Side-chain changes in a minibinder against alkyl hydroperoxide reductase C

The target is alkyl hydroperoxide reductase C: MAIRIGDEAPDFTAESTEGPLHFHEWIGDKWAILFSHPKDFTPVCTTELGYLAGLKPEFDKRNTRIVGLSIDPVSDHRAWLGDIEETQGHAVNYPMIGDENLVVAKLYDMIHPNAGGGARTAMDNATVRSVFIVGPDKKVKAMLIYPMSAGRNFDEVLRLLDSLQLNAKHTVATPVNWRPGEDVIIPTSVSDEDARKKYPQGFKTLKPYLRTVEQPK

The starting minibinder is: GPFRRARRIVRRPGPPSPRNRRIMRRTLRLAGRRKFAAKESGDPSDAPLIEAYAELMLQIDRYLPR

Computed backbone of the complex, before any changes:
């Protein structure tokens, strides 16, 4: 069955560049980004892993851990790190899972369909470009699934994480094209009475169902 | 060459020296690139070479500290 937003993120133990990784235990009381890449030593993946390494301090500030995955062995990951740093200017600073047996990739539906219907080939086993955002409650909060040809926008992953954390802390929604610091939406589930208590400085009412407020701290 | 040196170094007892760590990281990077290139060529005669690179990379990985 495919993973849905709100499901418990499947737990697992896997080998990584930082040793065995017990996923739920490793997350602890933090948030987590689990992302896949199709294959080591390829150009789109190299740009992505390096850019994300540069963003890691921003994820650290947000109490969020990062772990990457492909079906390549951990030794391939380690061999590749020099190319990533040389070309992208950032040393990879998060663990990378070697999922040679497709255990995690299958748990998270990261595998392309088998078009031939026969035994899978090495080309069939490369993952799609998945991102899963997992909360401290171990539930899937968001997922982004990209084809092999489209490098991901990890600034958008960071923006989405901000929105999800704001919702978790304050029970607010973010409007279209929201950027951190801009006004947020008071969900319809929050009564005017409760909203007045929570936001004594006031909020705007454009319609009974469309109320906006300065982003809470 | 560099792969023969690496095979010699991984047999040495004790913690790796800073110099040997640098040599091994460079060798791991080179072996990974060559294994990838051999796999991409699709030439079945390269299968023993791919396996030799894979084995060496595992030995280097065990040798290097985490």
């Amino acid at each position: 069955m495919a993973i849905r937003i709100g499901d418990e993120a499947p737990d697992f133990t896997a080998e990584s560049t930082e040793g065995p990784l017990h996923f739920h235990e490793w997350i602890g009381d933090k948030w987590a980004i689990l992302f896949s890449h199709p294959k080591d030593f390829t150009p789109v993946c190299t740009t992505e892993l390096g850019y994300l390494a540069g963003l890691k301090p921003e994820f650290d500030k947000r109490n969020t851990r990062i772990v990457g995955l492909s079906i390549d062995p951990v030794s391939d990951h380690r061999a590749w790190l020099g190319d990533i740093e040389e070309t992208q200017g950032h040393a990879v600073n998060y663990p990378m899972i070697g999922d040679e047996n497709l255990v995690v990739a299958k748990l998270y539906d990261m595998i392309h369909p088998n078009a031939g219907g026969g035994a899978r080939t090495a080309m069939d086993n490369a993952t799609v470009r998945s991102v899963f955002i997992v909360g401290p409650d171990k539930k899937v909060k968001a997922m982004l699934i990209y084809p092999m040809s489209a490098g991901r926008n990890f600034d958008e992953v960071l923006r989405l994480l901000d929105s999800l954390q704001l919702n978790a802390k304050h029970t607010v929604a973010t409007p279209v094209n929201w950027r951190p610091g801009e006004d947020v939406i008071i969900p319809t589930s929050v009564s005017d009475e409760d909203a007045r208590k929570k936001y004594p400085q006031g909020f705007k009412t454009l319609k009974p169902y469309l109320r906006t407020v300065e982003q809470p701290k | 060459g560099p792969f023969r040196r690496a095979r010699r170094i991984v047999r040495r007892p004790g913690p790796p020296s800073p110099r040997n760590r640098r040599i091994m990281r460079r060798t791991l990077r080179l072996a990974g690139r060559r294994k990838f290139a051999a796999k991409e060529s699709g030439d079945p005669s390269d299968a023993p070479l791919i396996e030799a690179y894979a084995e060496l990379m595992l030995q280097i990985d065990r040798y290097l500290p985490r």

All structures and binding outcomes described here are computed predictions rather than measurements.

Step 1. The starting design is the first parent sequence. G32F replaces a glycine in the binder's second helix that grazes target Phe41 and Ala79. In silico, affinity declines, and the change is dropped. The variant has no reliable binding pose, perhaps because a ring cannot fit so close to the target.

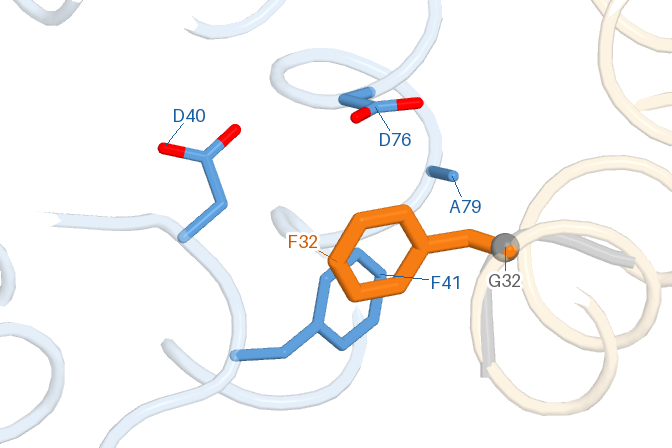
G32F overlaid on the parent pose, with the old residue gray, the new one orange, and target Asp40, Phe41, Asp76 and Ala79 blue. Dashes in these pictures mark polar contacts in a single prediction; the description keeps to bonds found in a majority of the models.

Step 2. F36H+K39Q alters the same helix, where binder Phe36 rests against target Lys39, Phe41 and Thr42, and the binder's own Lys39 makes no lasting contact. Modeling suggests that the binder gains affinity, so this becomes the parent sequence. His36 packs against target Phe41 and hydrogen-bonds to its backbone, while Gln39 brushes target Lys39. Binder Arg29 gains a hydrogen bond to the target's Gly82 backbone, and binder Glu40 loses its salt bridge to target Lys39. The new hydrogen bonds may help, but neither change can be credited alone.

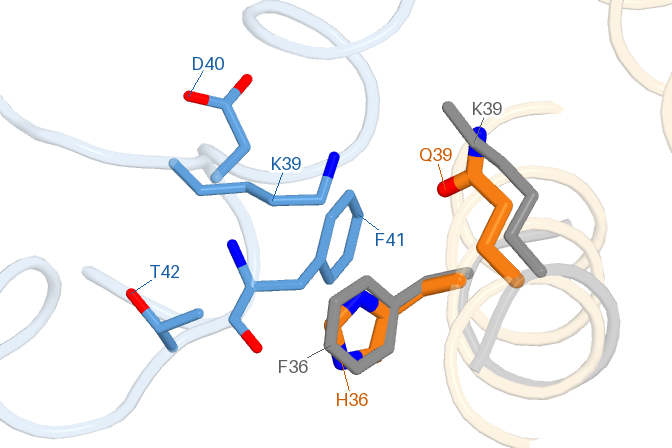
F36H+K39Q beside target Lys39, Asp40, Phe41 and Thr42.

Step 3. R33N shortens a second-helix arginine that lies against target Phe41 and forms a salt bridge with target Asp83. Carrying it, the binder forms a far weaker predicted interaction than the parent sequence, which stays. No dependable pose emerges; asparagine is probably too short to reach both partners.

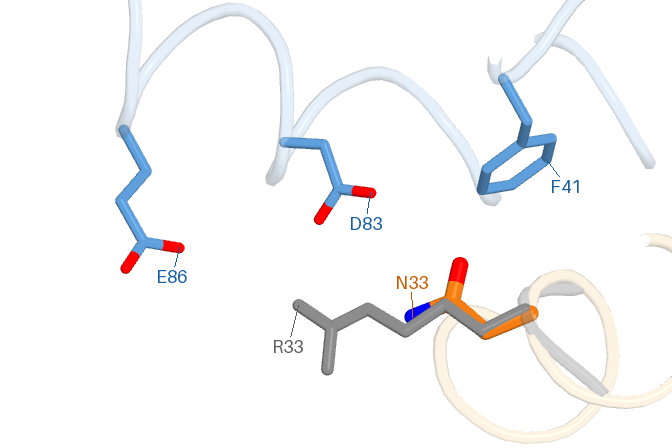
R33N overlaid on the parent pose, near target Phe41, Asp83 and Glu86.

Step 4. P65Q replaces a proline at the end of the third helix that has no consistent target contact. The model estimates a large boost in binding, and the change is kept. Gln65 packs against target Arg78, and binder Arg66 no longer sits near that like charge. Added packing and reduced repulsion may both contribute.

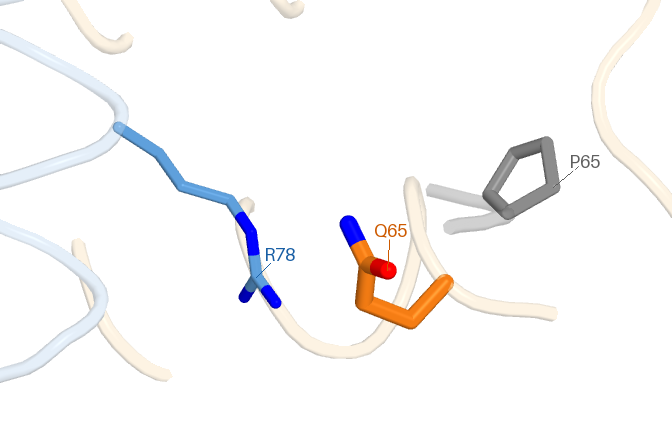
P65Q beside target Arg78.

Step 5. L28A+R29Y alters two second-helix neighbors. Leu28 packs against target Arg78 and Ala79, while Arg29 hydrogen-bonds to the target's Gly82 backbone and pairs with its Asp83 and Glu86. Computed affinity falls far below that of the parent sequence, and both changes are discarded. The variant cannot be placed confidently, plausibly because it gives up nonpolar bulk and a positive charge together.

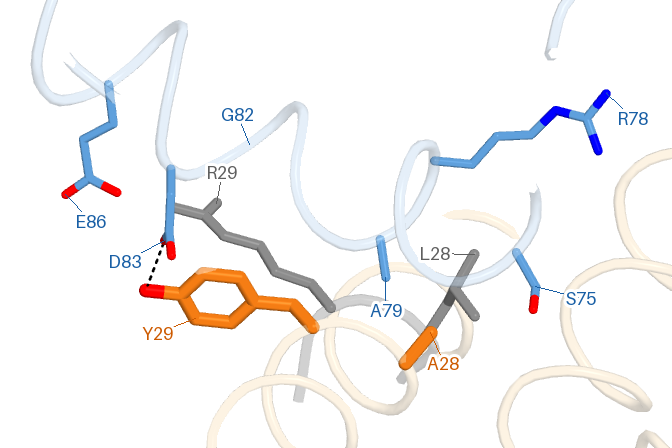
L28A+R29Y with target Arg78, Ala79, Gly82, Asp83 and Glu86.

Step 6. R29N alone changes the arginine that engages target Gly82, Asp83 and Glu86. Modeling suggests a large loss of affinity, so Arg29 stays. No trustworthy pose results. A short, neutral amide presumably cannot replace a long cation spanning two carboxylates.

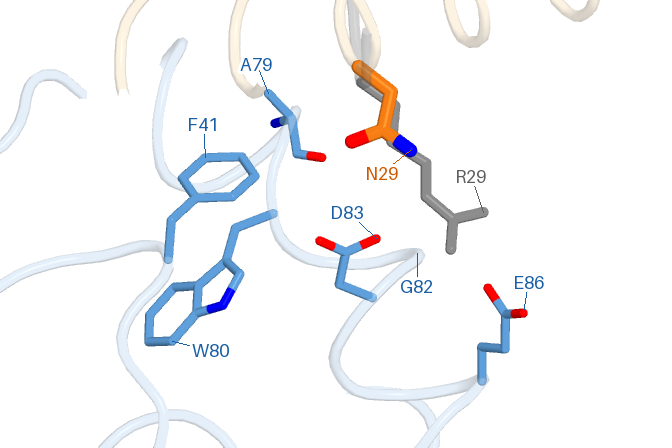
R29N overlaid on the parent pose, near target Gly82, Asp83 and Glu86.

Step 7. D61N alters a third-helix aspartate that touches target Ser75 and forms a salt bridge with target Arg78. The modeled interaction is much weaker, and the parent sequence stands. Asn61 still touches Ser75 and hydrogen-bonds to Arg78, but the salt bridge disappears, as does binder Gln65's packing on that arginine. Since the two side chains have nearly the same shape, charge is the likely difference.

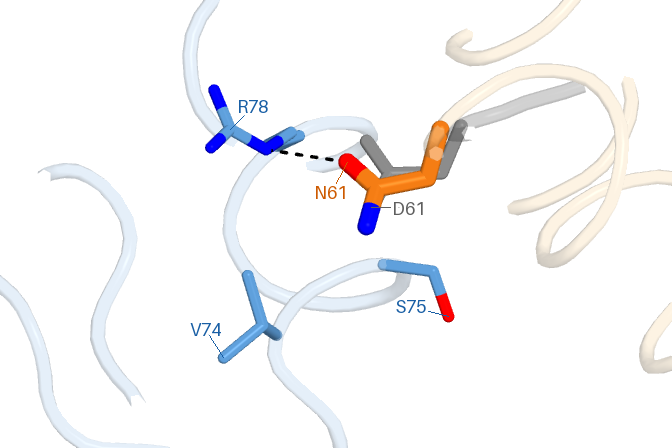
D61N beside target Val74, Ser75 and Arg78.

Step 8. R29K+D61A changes both the arginine paired with target Asp83 and Glu86 and the aspartate paired with target Arg78. The model estimates sharply diminished binding, and neither change is kept. The pose is uncertain. Losing the aspartate's charge could suffice, so lysine's own effect remains unknown.

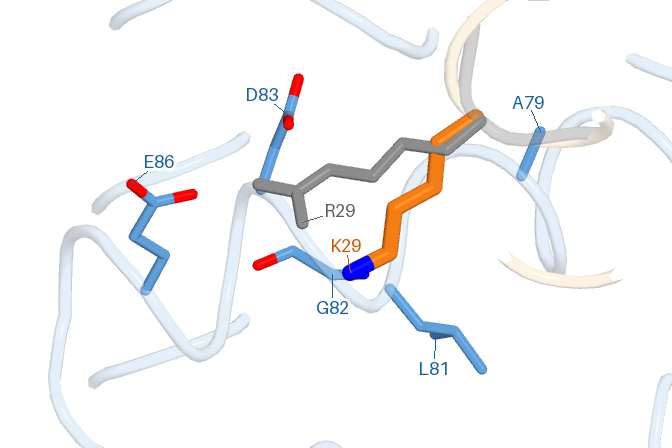
R29K overlaid on the parent pose, near target Gly82, Asp83 and Glu86.

Step 9. R33Q returns to the arginine that contacts target Phe41 and Asp83. In silico, affinity improves, and the change joins the parent sequence. Gln33 keeps the Phe41 packing and trades the Asp83 salt bridge for a hydrogen bond. Glutamine is one methylene longer than asparagine, which suggests that reach and fit matter more here than charge.

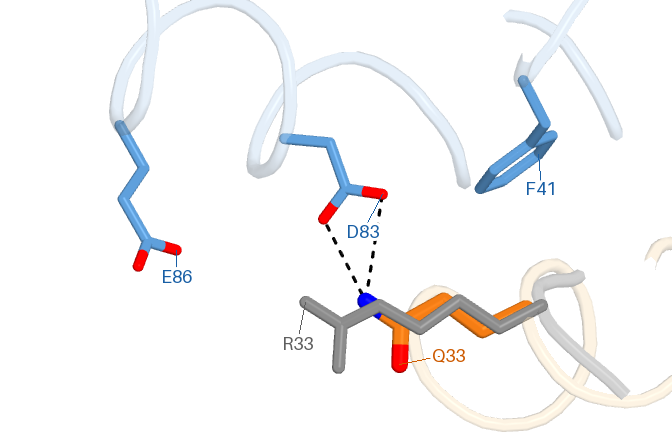
R33Q beside target Phe41, Asp83 and Glu86.

Step 10. L28R+L58I replaces the leucine lying on target Arg78 and Ala79 and a third-helix leucine that skims target Ser75. Modeling suggests that the binder loses much of its affinity, so both leucines stay. No clear pose is found. Arg28 might repel target Arg78, although the paired change prevents a firm assignment.

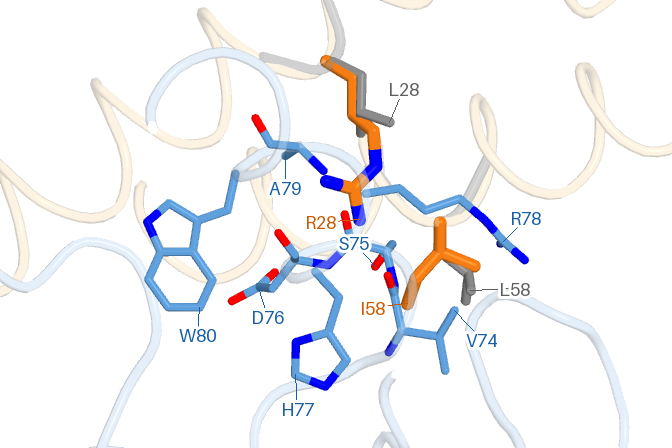
L28R+L58I overlaid on the parent pose, near target Ser75, Arg78 and Ala79.

Step 11. Q33M+M57Y alters the glutamine contacting target Phe41 and Asp83 and a third-helix methionine resting on target Ser75 and Asp76. The predicted interaction is far weaker, and the pair is set aside. The pose is unreliable. Met33 cannot donate glutamine's hydrogen bond, and Tyr57 may be too bulky; either could be responsible.

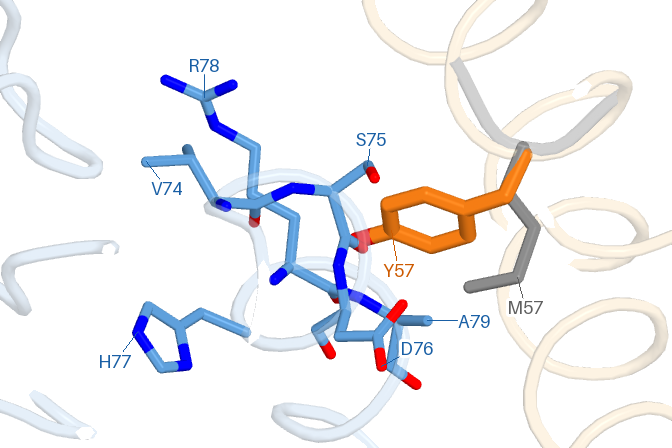
M57Y overlaid on the parent pose, near target Ser75 and Asp76.

Step 12. G32I puts a branched side chain in place of the glycine beside target Phe41 and Ala79. The model estimates greatly diminished binding, so glycine remains. As with phenylalanine, no convincing pose forms, supporting the idea that there is little room here.

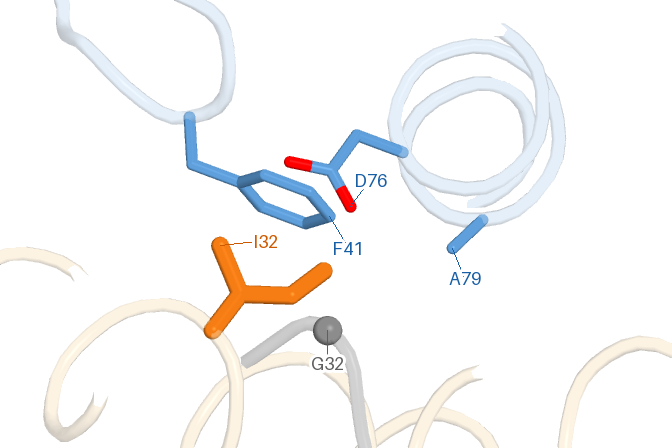
G32I beside target Phe41, Asp76 and Ala79.

Step 13. L28N+H36Y replaces the leucine on target Arg78 and Ala79 and the histidine on target Phe41, which in the current parent sequence also hydrogen-bonds to target Lys39. Computed affinity declines steeply, and neither change is retained. With no dependable pose, lost leucine packing and an oversized ring at binder position 36 are both possible causes.

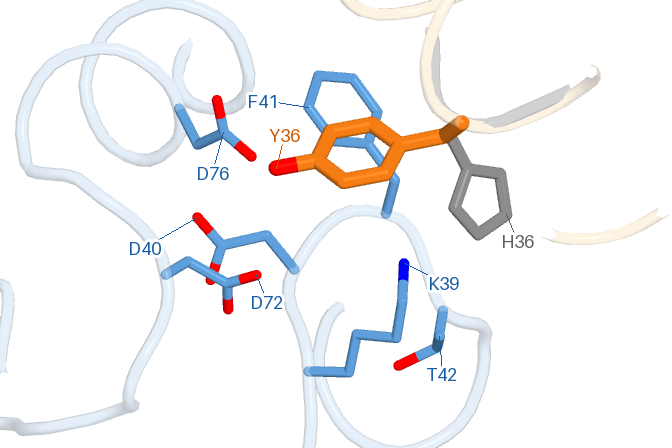
H36Y overlaid on the parent pose, near target Lys39, Phe41 and Thr42.

Step 14. R29N recurs, now alongside binder Gln33, replacing the arginine that touches target Gly82 and pairs with target Asp83 and Glu86. Modeling again suggests a large loss of affinity, and Arg29 stays. The pose is again unresolved, consistent with those salt bridges mattering in both backgrounds.

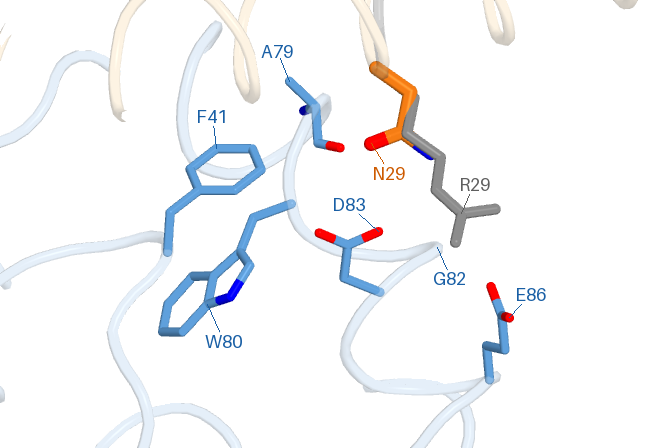
R29N overlaid on the current parent pose, near target Gly82, Asp83 and Glu86.

Step 15. L58P changes the third-helix leucine that lightly contacts target Ser75. Carrying it, the binder forms a much weaker modeled interaction, and the change is dropped. No firm pose emerges. Proline lacks the backbone amide hydrogen that a helix uses, so it may distort the segment presenting binder Met57 and Asp61.

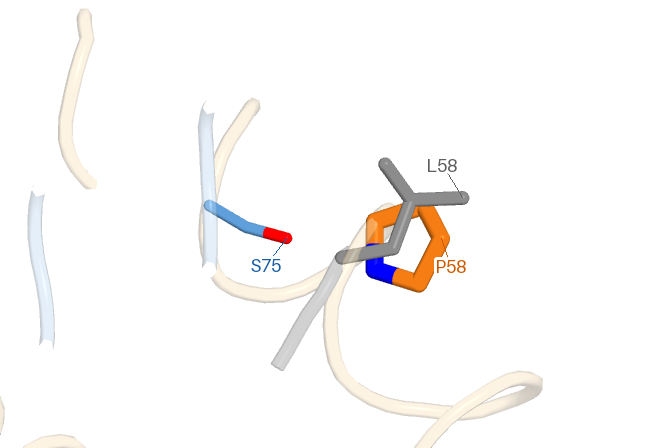
L58P overlaid on the parent pose, near target Ser75.

Step 16. D61G+Q65A changes two binder residues that meet target Arg78, with Asp61 also touching target Ser75. The model estimates a large drop in binding, leaving the parent sequence unchanged. The variant has no reliable placement. It probably loses its hold on Arg78, and glycine may also loosen the helix.

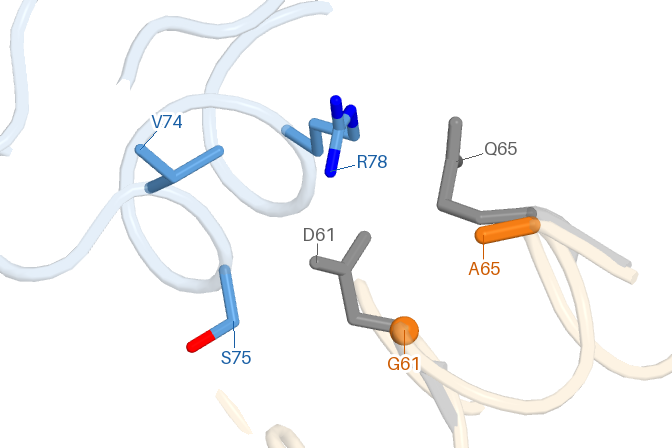
D61G+Q65A overlaid on the parent pose, near target Val74, Ser75 and Arg78.

Step 17. H36Q replaces the histidine that packs against target Phe41 and hydrogen-bonds to its backbone and to target Lys39. In silico, affinity falls sharply, so His36 stays. No clear pose results. Glutamine can hydrogen-bond too, but may lack the geometry and packing of a compact ring.

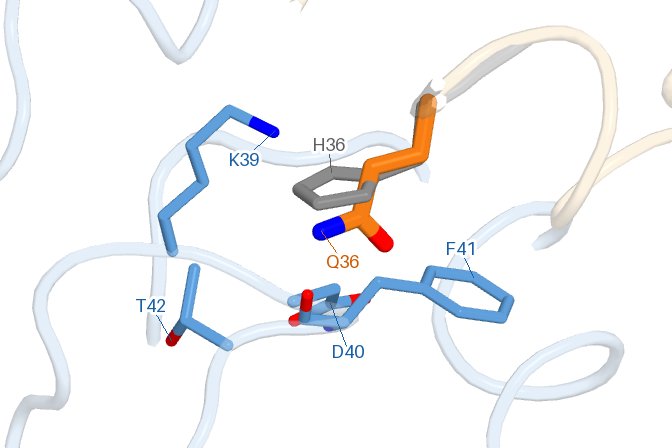
H36Q overlaid on the parent pose, near target Lys39, Asp40, Phe41 and Thr42.

Step 18. Q33W replaces the glutamine that lies against target Phe41 and hydrogen-bonds to target Asp83. Modeling suggests a large loss of affinity, and Gln33 is retained. Trp33 packs against both residues and still hydrogen-bonds to Asp83, so the contacts do not explain the result.

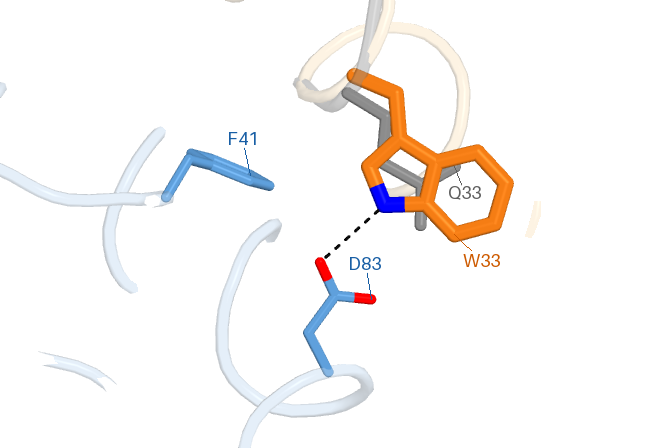
Q33W beside target Phe41 and Asp83.

The best design carries R33Q+F36H+K39Q+P65Q, with a confidently modeled interface and far better predicted binding than the start: GPFRRARRIVRRPGPPSPRNRRIMRRTLRLAGQRKHAAQESGDPSDAPLIEAYAELMLQIDRYLQR

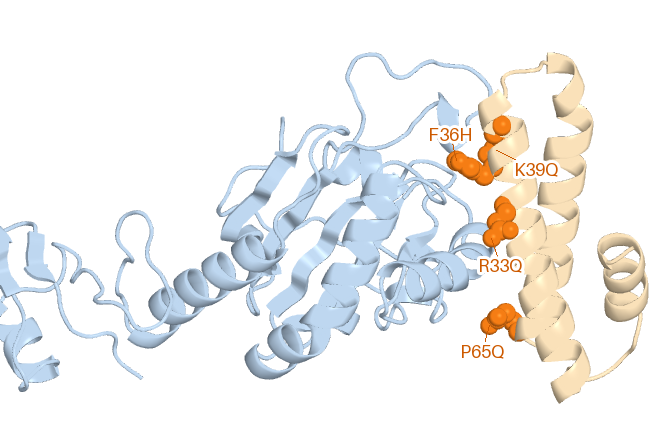
The final complex, with the target pale blue, the binder pale orange and the side chains changed by R33Q+F36H+K39Q+P65Q as orange spheres.

The predictions favor complementary charges along the target's helix: binder Arg29 for target Asp83 and Glu86, and binder Asp61 for target Arg78, with binder Gln65 packing alongside. Around target Phe41, they favor polar binder side chains that both pack and hydrogen-bond, namely a medium-length amide at position 33 and a compact histidine ring at 36.

Binder Leu28 supplies nonpolar packing against target Arg78 and Ala79, as binder Met57 does against target Ser75 and Asp76. Binder Lys35 pairs with target Asp76, and binder Gln39 rests on target Met123. None of these positions is tested alone, so their individual weight is uncertain.

On the binder, the predictions disfavor bulk at position 32, neutralizing 29 or 61, asparagine or tryptophan at 33, glutamine at 36, and proline within the helix at 58.